# Nanobody variants against E. coli molybdenum cofactor biosynthesis protein B

This site on Escherichia coli molybdenum cofactor biosynthesis protein B poses a mixed chemical problem. Its helices expose valine, methionine and leucine side chains close to charged residues, polar amides and loop backbone. A binder has to cover the nonpolar surface without leaving the neighbouring polar groups buried and unpaired.

Target sequence: SQVSTEFIPTRIAILTVSNRRGEEDDTSGHYLRDSAQEAGHHVVDKAIVKENRYAIRAQVSAWIASDDVQVVLITGGTGLTEGDQAPEALLPLFDREVEGFGEVFRMLSFEEIGTSTLQSRAVAGVANKTLIFAMPGSTKACRTAWENIIAPQLDARTRPCNFHPHLKK

Starting nanobody: QWQLVESGGGLVQAGGSLRLSCTASGFTISYAYMGWYRQTAGNEREWVAFINPNNGTTYADSVKGRFTISRDNAKNTVYLQMNSLKPEDTAVYYCAAFIWIGLGLVKYWGQGTPVTVSS

The predicted pose of the binder on its target:
Amino acid sequence: SQVSTEFIPTRIAILTVSNRRGEEDDTSGHYLRDSAQEAGHHVVDKAIVKENRYAIRAQVSAWIASDDVQVVLITGGTGLTEGDQAPEALLPLFDREVEGFGEVFRMLSFEEIGTSTLQSRAVAGVANKTLIFAMPGSTKACRTAWENIIAPQLDARTRPCNFHPHLKK
Amino acid sequence: QWQLVESGGGLVQAGGSLRLSCTASGFTISYAYMGWYRQTAGNEREWVAFINPNNGTTYADSVKGRFTISRDNAKNTVYLQMNSLKPEDTAVYYCAAFIWIGLGLVKYWGQGTPVTVSS
Repeated sequence: SQVSTEFIPTRIAILTVSNRRGEEDDTSGHYLRDSAQEAGHHVVDKAIVKENRYAIRAQVSAWIASDDVQVVLITGGTGLTEGDQAPEALLPLFDREVEGFGEVFRMLSFEEIGTSTLQSRAVAGVANKTLIFAMPGSTKACRTAWENIIAPQLDARTRPCNFHPHLKK
Repeated sequence: QWQLVESGGGLVQAGGSLRLSCTASGFTISYAYMGWYRQTAGNEREWVAFINPNNGTTYADSVKGRFTISRDNAKNTVYLQMNSLKPEDTAVYYCAAFIWIGLGLVKYWGQGTPVTVSS
């Protein structure tokens, strides 16, 4: 695959999955937006939806169909409780899964909280050349995923491969 | 063909230091997520430290401040500097490499190097 010598911005949409949080107290969503902007990407949309697989699916599907959204970052809804429905909402949408994203995430998150990290789910995949990452709802979980996996893989300069070739134009 | 070979393990007194090395052949470590794990008899492997391709590092709470992961791309080698060793650090230490090729994750493991910390 071709690796760029220059940084290439991506167009990112951010979804917070929460029954309780609004725009003003969406700390993990704000972290992802601020981090993406600081890295030089364009945050083109941001939303909060309830912990309901159909609400998640509706919002994410709209972004999958959009020409403007290359990457979707999703925080929340990934635990093991009955209200945690993000993986169930997203897995049927994927054309291809990003293998091992959850495994690497859990390895990197272990220092956070031990047994709670082992119970957390994270999934990633591609649908209509839209790259989608879902991670737990804490700011620390988002930092772990962003700094160690997402930011490097969205950087077109990362060798030998990065996820940039899988994005829509 | 693709291998990871650990070295540097041994017997050391509590409070001492060891430096583990992991040399890769068949692939270039600068492109991989490299990690150190450890395992005691009868238990599952425990993650210890991780270094991503952009040199970001992450450590397990039990070793933070005492262990440092680093790499030398010219020697295709990853290191784990272990300071202030405790008897609880006694384990077989394994090097691992993880790299995304396309959307698939490729994983390699070393053979392990034993570390014993005496009280």

All structures and outcomes here are computed predictions, and none has been tested experimentally. Residues are numbered sequentially along each chain, not by an antibody scheme. Each round mutates the parent sequence, meaning the best binder so far, and is compared with it.

## Round 1: Asn52Ser + Thr58Asn

Asn52Ser + Thr58Asn appears highly beneficial to predicted binding. In CDR2, Asn52 only grazes target Glu147 and Asn148, whereas Ser52 sits against target Leu108 and hydrogen-bonds to Asn148. Thr58 rests on target Glu111, while Asn58 bonds to the backbone of target Met107 and contacts Leu108 and Phe110.

These short polar side chains probably suit the helical surface well enough to outweigh the loss of a salt bridge between binder Lys64 and target Glu111. Neither mutation can be credited alone, and both enter the parent sequence.

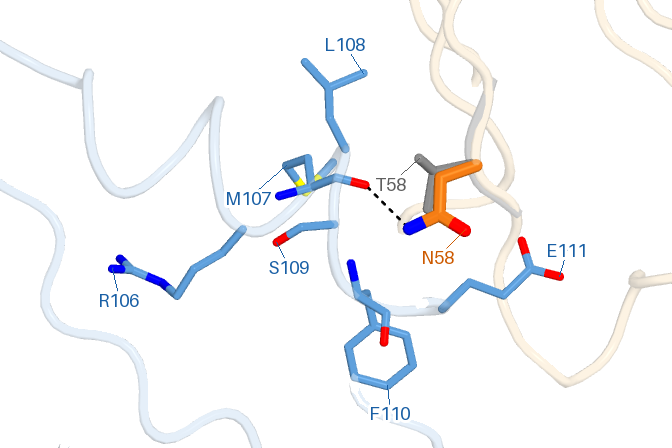
Thr58Asn near target Met107, Leu108, Phe110 and Glu111, with the old binder laid onto the new pose, the old side chain gray, the new one orange and target residues blue. Each close-up shows one of several predicted models, with close polar atoms joined by dashes; the text goes by what most predictions agree on, which may be fewer bonds.

## Round 2: Tyr33Thr + Leu105Thr

Introducing Tyr33Thr + Leu105Thr sharply lowers predicted affinity. In the parent sequence, Tyr33 of CDR1 covers target Val104, Leu108 and Ile149 and bonds to the backbone of Asn148. Leu105 of CDR3 lies on target Gly100 and Val104. The variant cannot be placed reliably, so lost nonpolar coverage is only a plausible cause. The pair is dropped.

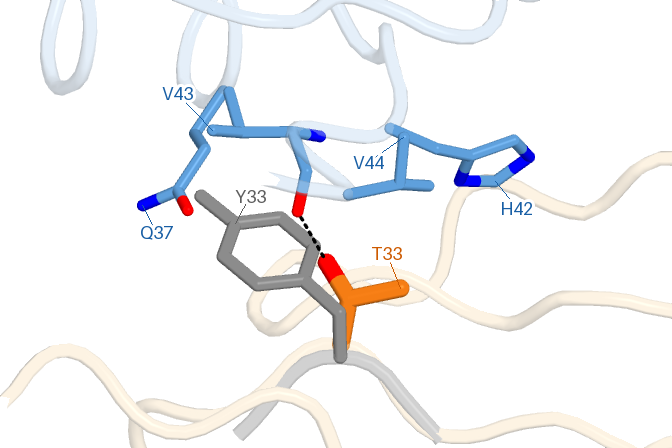
Tyr33Thr with target Gln37, His42, Val43 and Val44, the old binder overlaid on the new pose.

## Round 3: Ser30Arg + Ala32Asp

If Ser30Arg + Ala32Asp is introduced, the predicted verdict for binding is severe impairment. Neither original CDR1 residue touches the target consistently, and the variant has no dependable pose, so contacts do not explain the result. The new charges may disturb the loop. The parent sequence stays.

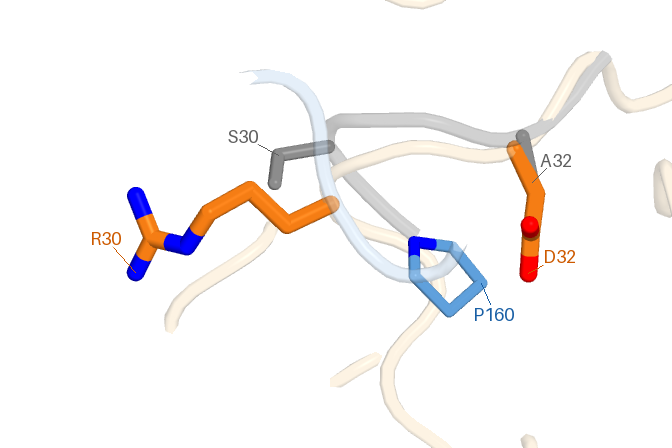
Ser30Arg and Ala32Asp with target Pro160.

## Round 4: Tyr33Gln

Tyr33Gln appears highly detrimental to predicted binding. No trustworthy pose emerges, and the mutation is discarded. A flexible glutamine presumably fails to replace the ring's packing against target Val104, Leu108 and Ile149.

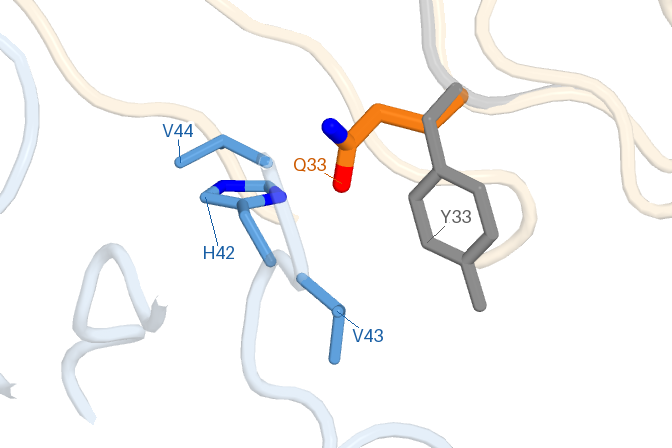
Tyr33Gln with target His42, Val43 and Val44, the old binder overlaid on the new pose.

## Round 5: Tyr33Ser + Ile101Phe

Introducing Tyr33Ser + Ile101Phe lowers the binder's predicted affinity. Ser33 only brushes target Val104, while Phe101 in CDR3 keeps the isoleucine's contact with target Cys161. Binder Trp100 also loses its packing on target Val104 and Ile149 and its hydrogen bond to the Glu99 backbone. Thinner coverage of the nonpolar patch is a possible cause, and the pair is not kept.

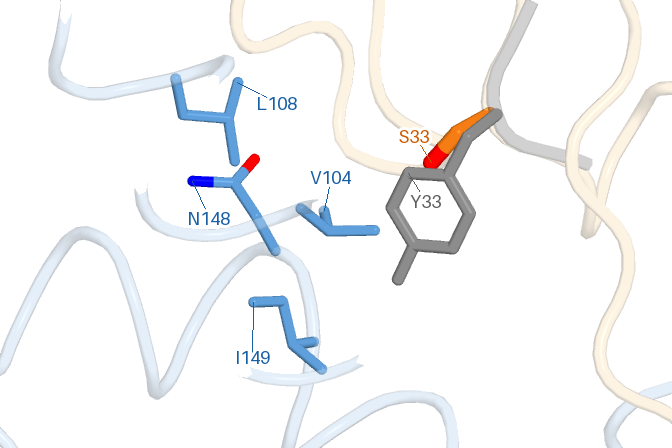
Tyr33Ser with target Val104, Leu108, Asn148 and Ile149.

## Round 6: Gly104Lys + Lys107Tyr

If Gly104Lys + Lys107Tyr is introduced into CDR3, the computed verdict is impaired binding. Lys104 lies against target Glu99, which glycine scarcely reaches. Tyr107, however, gives up the lysine's salt bridge to target Glu103 and finds no steady partner. The lost charge pair may be responsible, though it is not tested alone. The parent sequence stands.

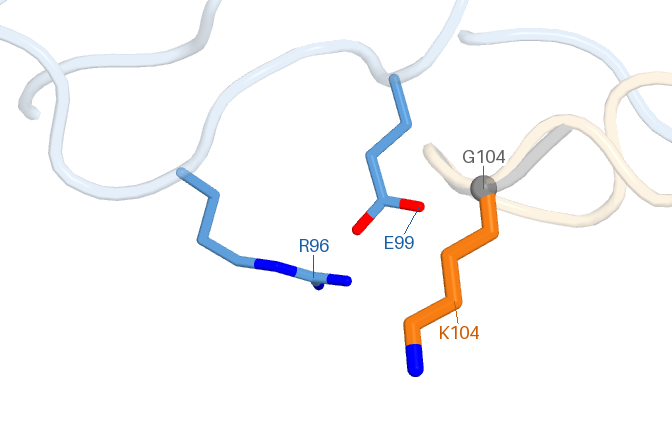
Gly104Lys with target Arg96 and Glu99.

## Round 7: Gly104Tyr

Gly104Tyr appears inconsequential for predicted binding. The tyrosine packs against target Arg96 and hydrogen-bonds to it, but neighbouring binder Leu103 loses contact with target Val98. Gains and losses may cancel, and the mutation is not carried forward.

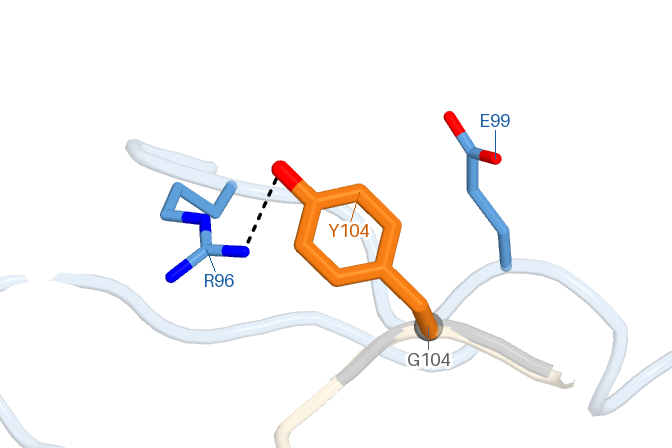
Gly104Tyr with target Arg96 and Glu99.

## Round 8: Tyr33Asn + Asn54Val

Introducing Tyr33Asn + Asn54Val keeps predicted affinity about level. Of the tyrosine's partners, Asn33 retains only target Val104, and binder Trp100 loses the same contacts as in round 5. In CDR2, Val54 settles against target Asn148, which Asn54 only skims.

The valine may compensate for the missing ring, or asparagine may be better tolerated here than glutamine. Either way, a ring at binder position 33 is not essential in every context. Neither mutation is kept from this round.

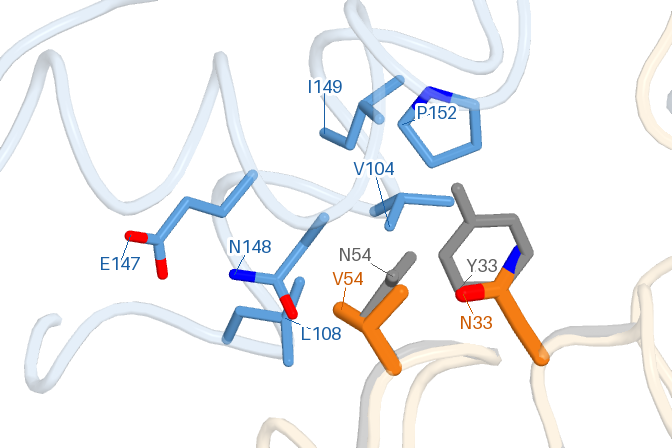
Tyr33Asn and Asn54Val with target Val104, Leu108, Glu147, Asn148, Ile149 and Pro152.

## Round 9: Tyr33Phe + Ile101Arg

If Tyr33Phe + Ile101Arg is introduced, the expected verdict for binding is essentially no change. Phe33 preserves the tyrosine's packing without its bond to the target Asn148 backbone, suggesting that the ring matters more than the hydroxyl. Arg101 still touches target Cys161 and also reaches Pro160. The parent sequence is retained.

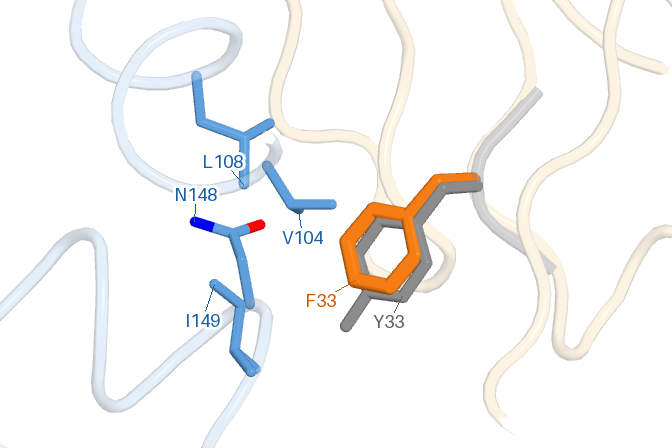
Tyr33Phe with target Val104, Leu108, Asn148 and Ile149.

## Round 10: Asn58Tyr + Lys107Asn

Asn58Tyr + Lys107Asn appears detrimental to predicted binding. Tyr58 trades the bond to the target Met107 backbone for one to Asn148, while binder Tyr33 and Ser52 stop packing against that asparagine. Asn107 cannot form the salt bridge to target Glu103. Crowding by the new ring, the lost charge, or both could account for the decline, and the pair is set aside.

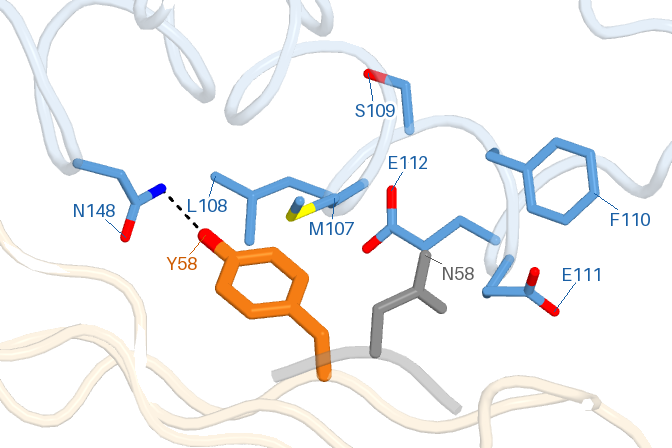
Asn58Tyr with target Met107, Leu108, Glu112 and Asn148.

## Round 11: Leu105Tyr

Introducing Leu105Tyr greatly lowers predicted affinity. Leucine fits against target Gly100 and Val104, whereas the variant has no reliable placement. A close approach over a glycine may leave little room for a long, rigid ring with a polar tip. Leucine stays.

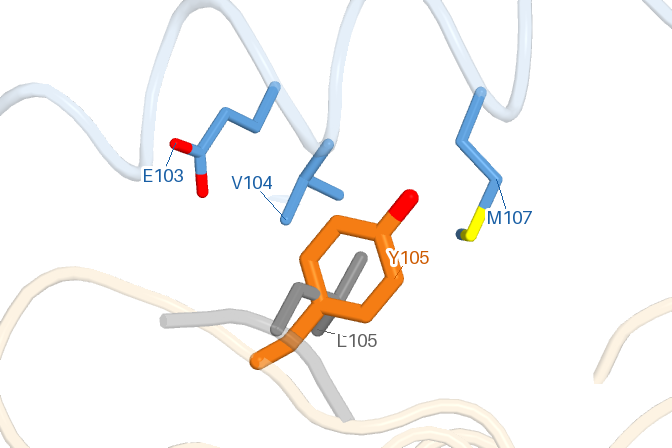
Leu105Tyr with target Glu103, Val104 and Met107, the old binder overlaid on the new pose.

## Round 12: Phe50Tyr

If Phe50Tyr is introduced, binding is predicted to be severely impaired. Phe50 in CDR2 spans target Val104, Met107 and Leu108, but tyrosine keeps only Met107. The added hydroxyl probably sits poorly on this nonpolar patch, where it would have to shed water without gaining a partner. The parent sequence keeps phenylalanine.

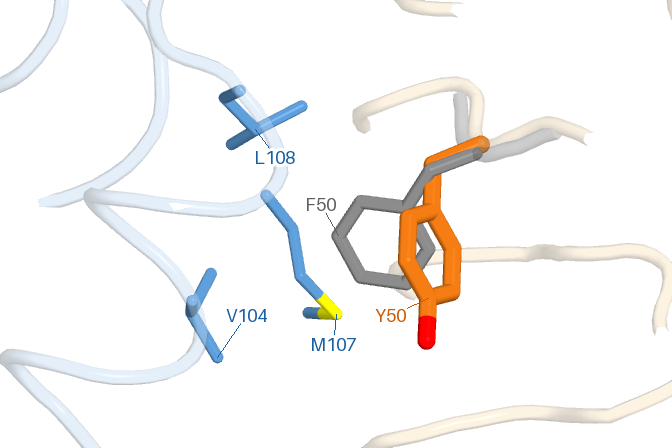
Phe50Tyr with target Val104, Met107 and Leu108.

## Round 13: Gly104Arg

Gly104Arg appears beneficial to predicted binding. Like glycine, arginine makes only glancing contact with target Glu99, but the backbone of binder Leu105 gains a hydrogen bond to that residue. The benefit may come from a small loop adjustment or from attraction to the glutamate. Lysine in round 6 does not settle the question, because it comes with another mutation. Arg104 joins the parent sequence.

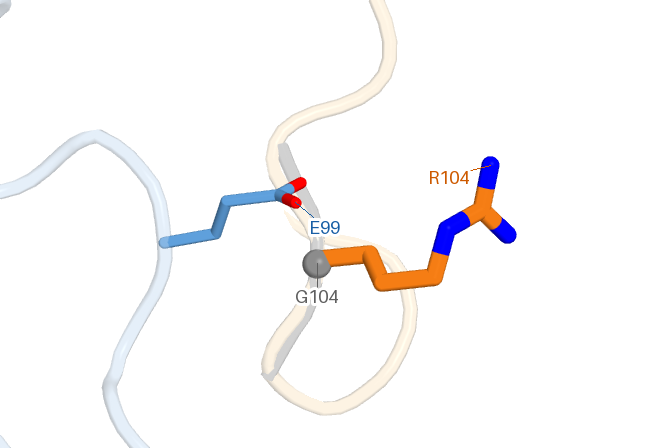
Gly104Arg with target Glu99.

## Round 14: Asn58Gln + Phe98Lys

Introducing Asn58Gln + Phe98Lys steeply lowers computed affinity. In the parent sequence, Asn58 bonds to the target Met107 backbone, and Phe98 of CDR3 lightly touches target Glu103 and Val104. The variant's pose is too uncertain to interpret. A longer amide might miss the bond, or lysine might unsettle CDR3. Both are discarded.

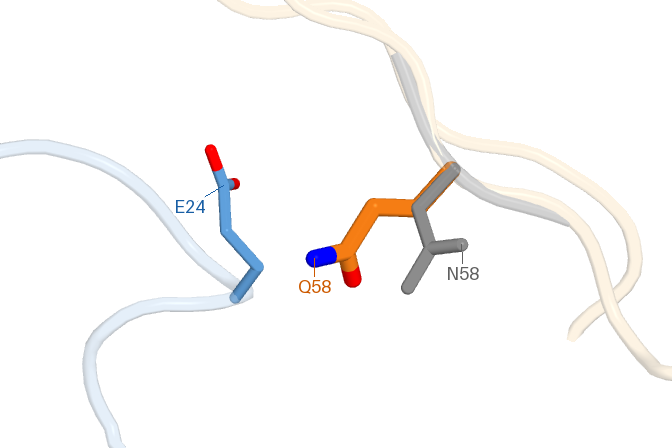
Asn58Gln with target Glu24, the old binder overlaid on the new pose.

## Round 15: Tyr33Phe

If Tyr33Phe is introduced alone, the predicted verdict for binding is little or no change. The ring still meets target Val104, Asn148 and Ile149, although the Leu108 contact and the backbone bond disappear. As in round 9, the hydroxyl seems dispensable. Tyrosine remains in the parent sequence.

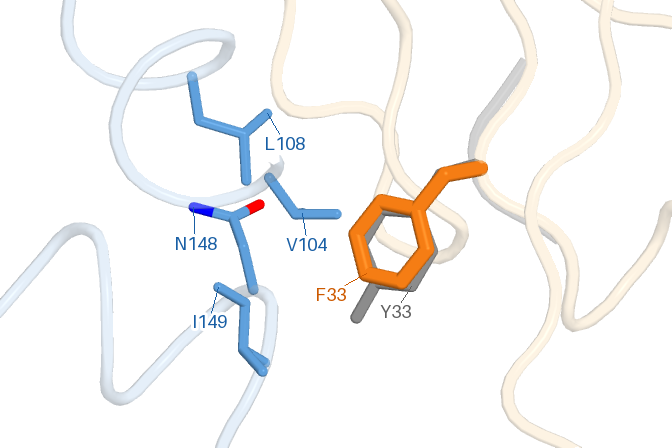
Tyr33Phe beside target Val104, Leu108, Asn148 and Ile149.

## Round 16: Tyr33Ser + Ser52Tyr

Tyr33Ser + Ser52Tyr appears strongly detrimental to modelled binding. Both original residues engage target Leu108 and Asn148, and swapping them leaves no credible pose. A ring at binder position 52 may crowd the space that serine fits without replacing the ring lost at 33. The swap is not kept.

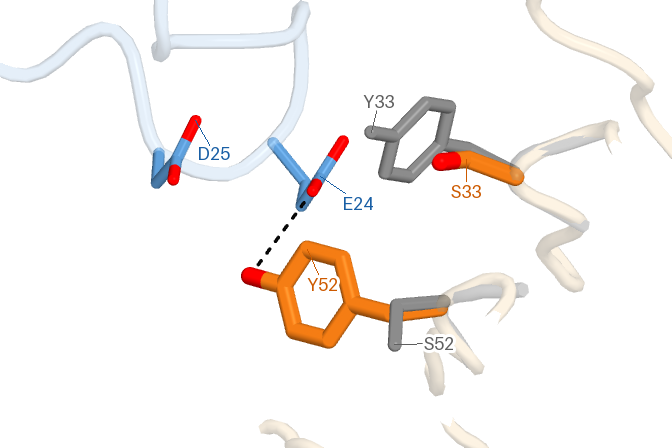
Tyr33Ser and Ser52Tyr with target Glu24 and Asp25, the old binder overlaid on the new pose.

## Round 17: Asn54Val + Gly56Asn

Introducing Asn54Val + Gly56Asn slightly raises predicted affinity. The original CDR2 residues hardly reach the target, whereas both replacements lie against target Asn148 and Asn56 hydrogen-bonds to it. Fuller enclosure of this amide plausibly explains the small gain, though the contributions cannot be separated. Both mutations are carried forward.

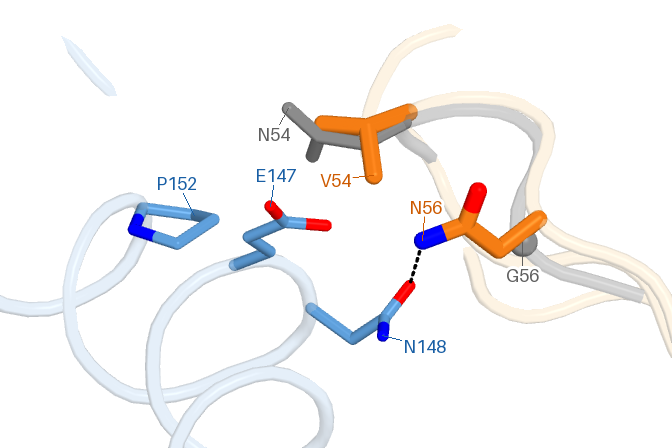
Asn54Val and Gly56Asn with target Glu147, Asn148 and Pro152.

## The resulting design

The best design carries Asn52Ser + Asn54Val + Gly56Asn + Thr58Asn + Gly104Arg. It is predicted to bind far better than the starting nanobody, and its interface is modelled with confidence.

Final sequence: QWQLVESGGGLVQAGGSLRLSCTASGFTISYAYMGWYRQTAGNEREWVAFISPVNNTNYADSVKGRFTISRDNAKNTVYLQMNSLKPEDTAVYYCAAFIWIGLRLVKYWGQGTPVTVSS

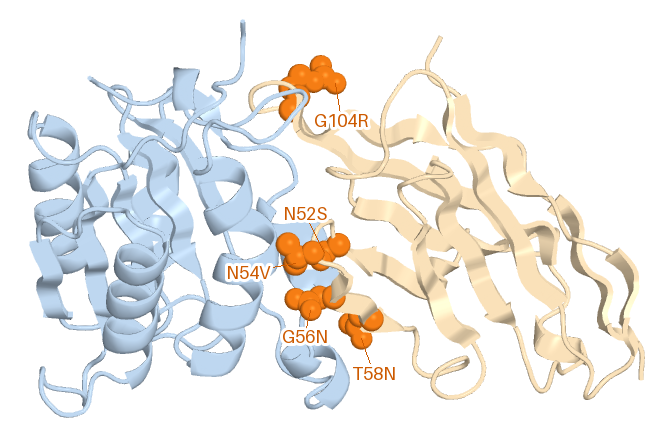
The whole final complex, with the target pale blue, the binder pale orange and side chains that differ from the start as orange spheres.

## What this target wants from a binder

The predictions favor a nonpolar centre. Binder Trp100 contacts target Val98, Phe101, Val104, Ile149 and Phe163, while binder Leu103 reaches target Val126 and Phe163 and pairs backbone to backbone with Glu99. Neither is varied, so their importance is inferred from contacts. Beside them, the favored binder residues are phenylalanine at 50, leucine at 105, and tyrosine or phenylalanine at 33.

Around this centre, the predictions favor compact side chains, mostly with hydrogen-bonding groups. Binder Ser52, Val54 and Asn56 surround target Asn148, and binder Asn58 meets the target Met107 backbone. Near target Glu99 and Glu103, they favor binder Arg104 and Lys107 respectively.

The clearest changes to avoid in the binder are tyrosine at 50 or 105 and glutamine at 33. Charges at 30 and 32, larger residues at 52 or 58, and loss of Lys107 also accompany weaker predicted binding, although that evidence comes only from paired mutations.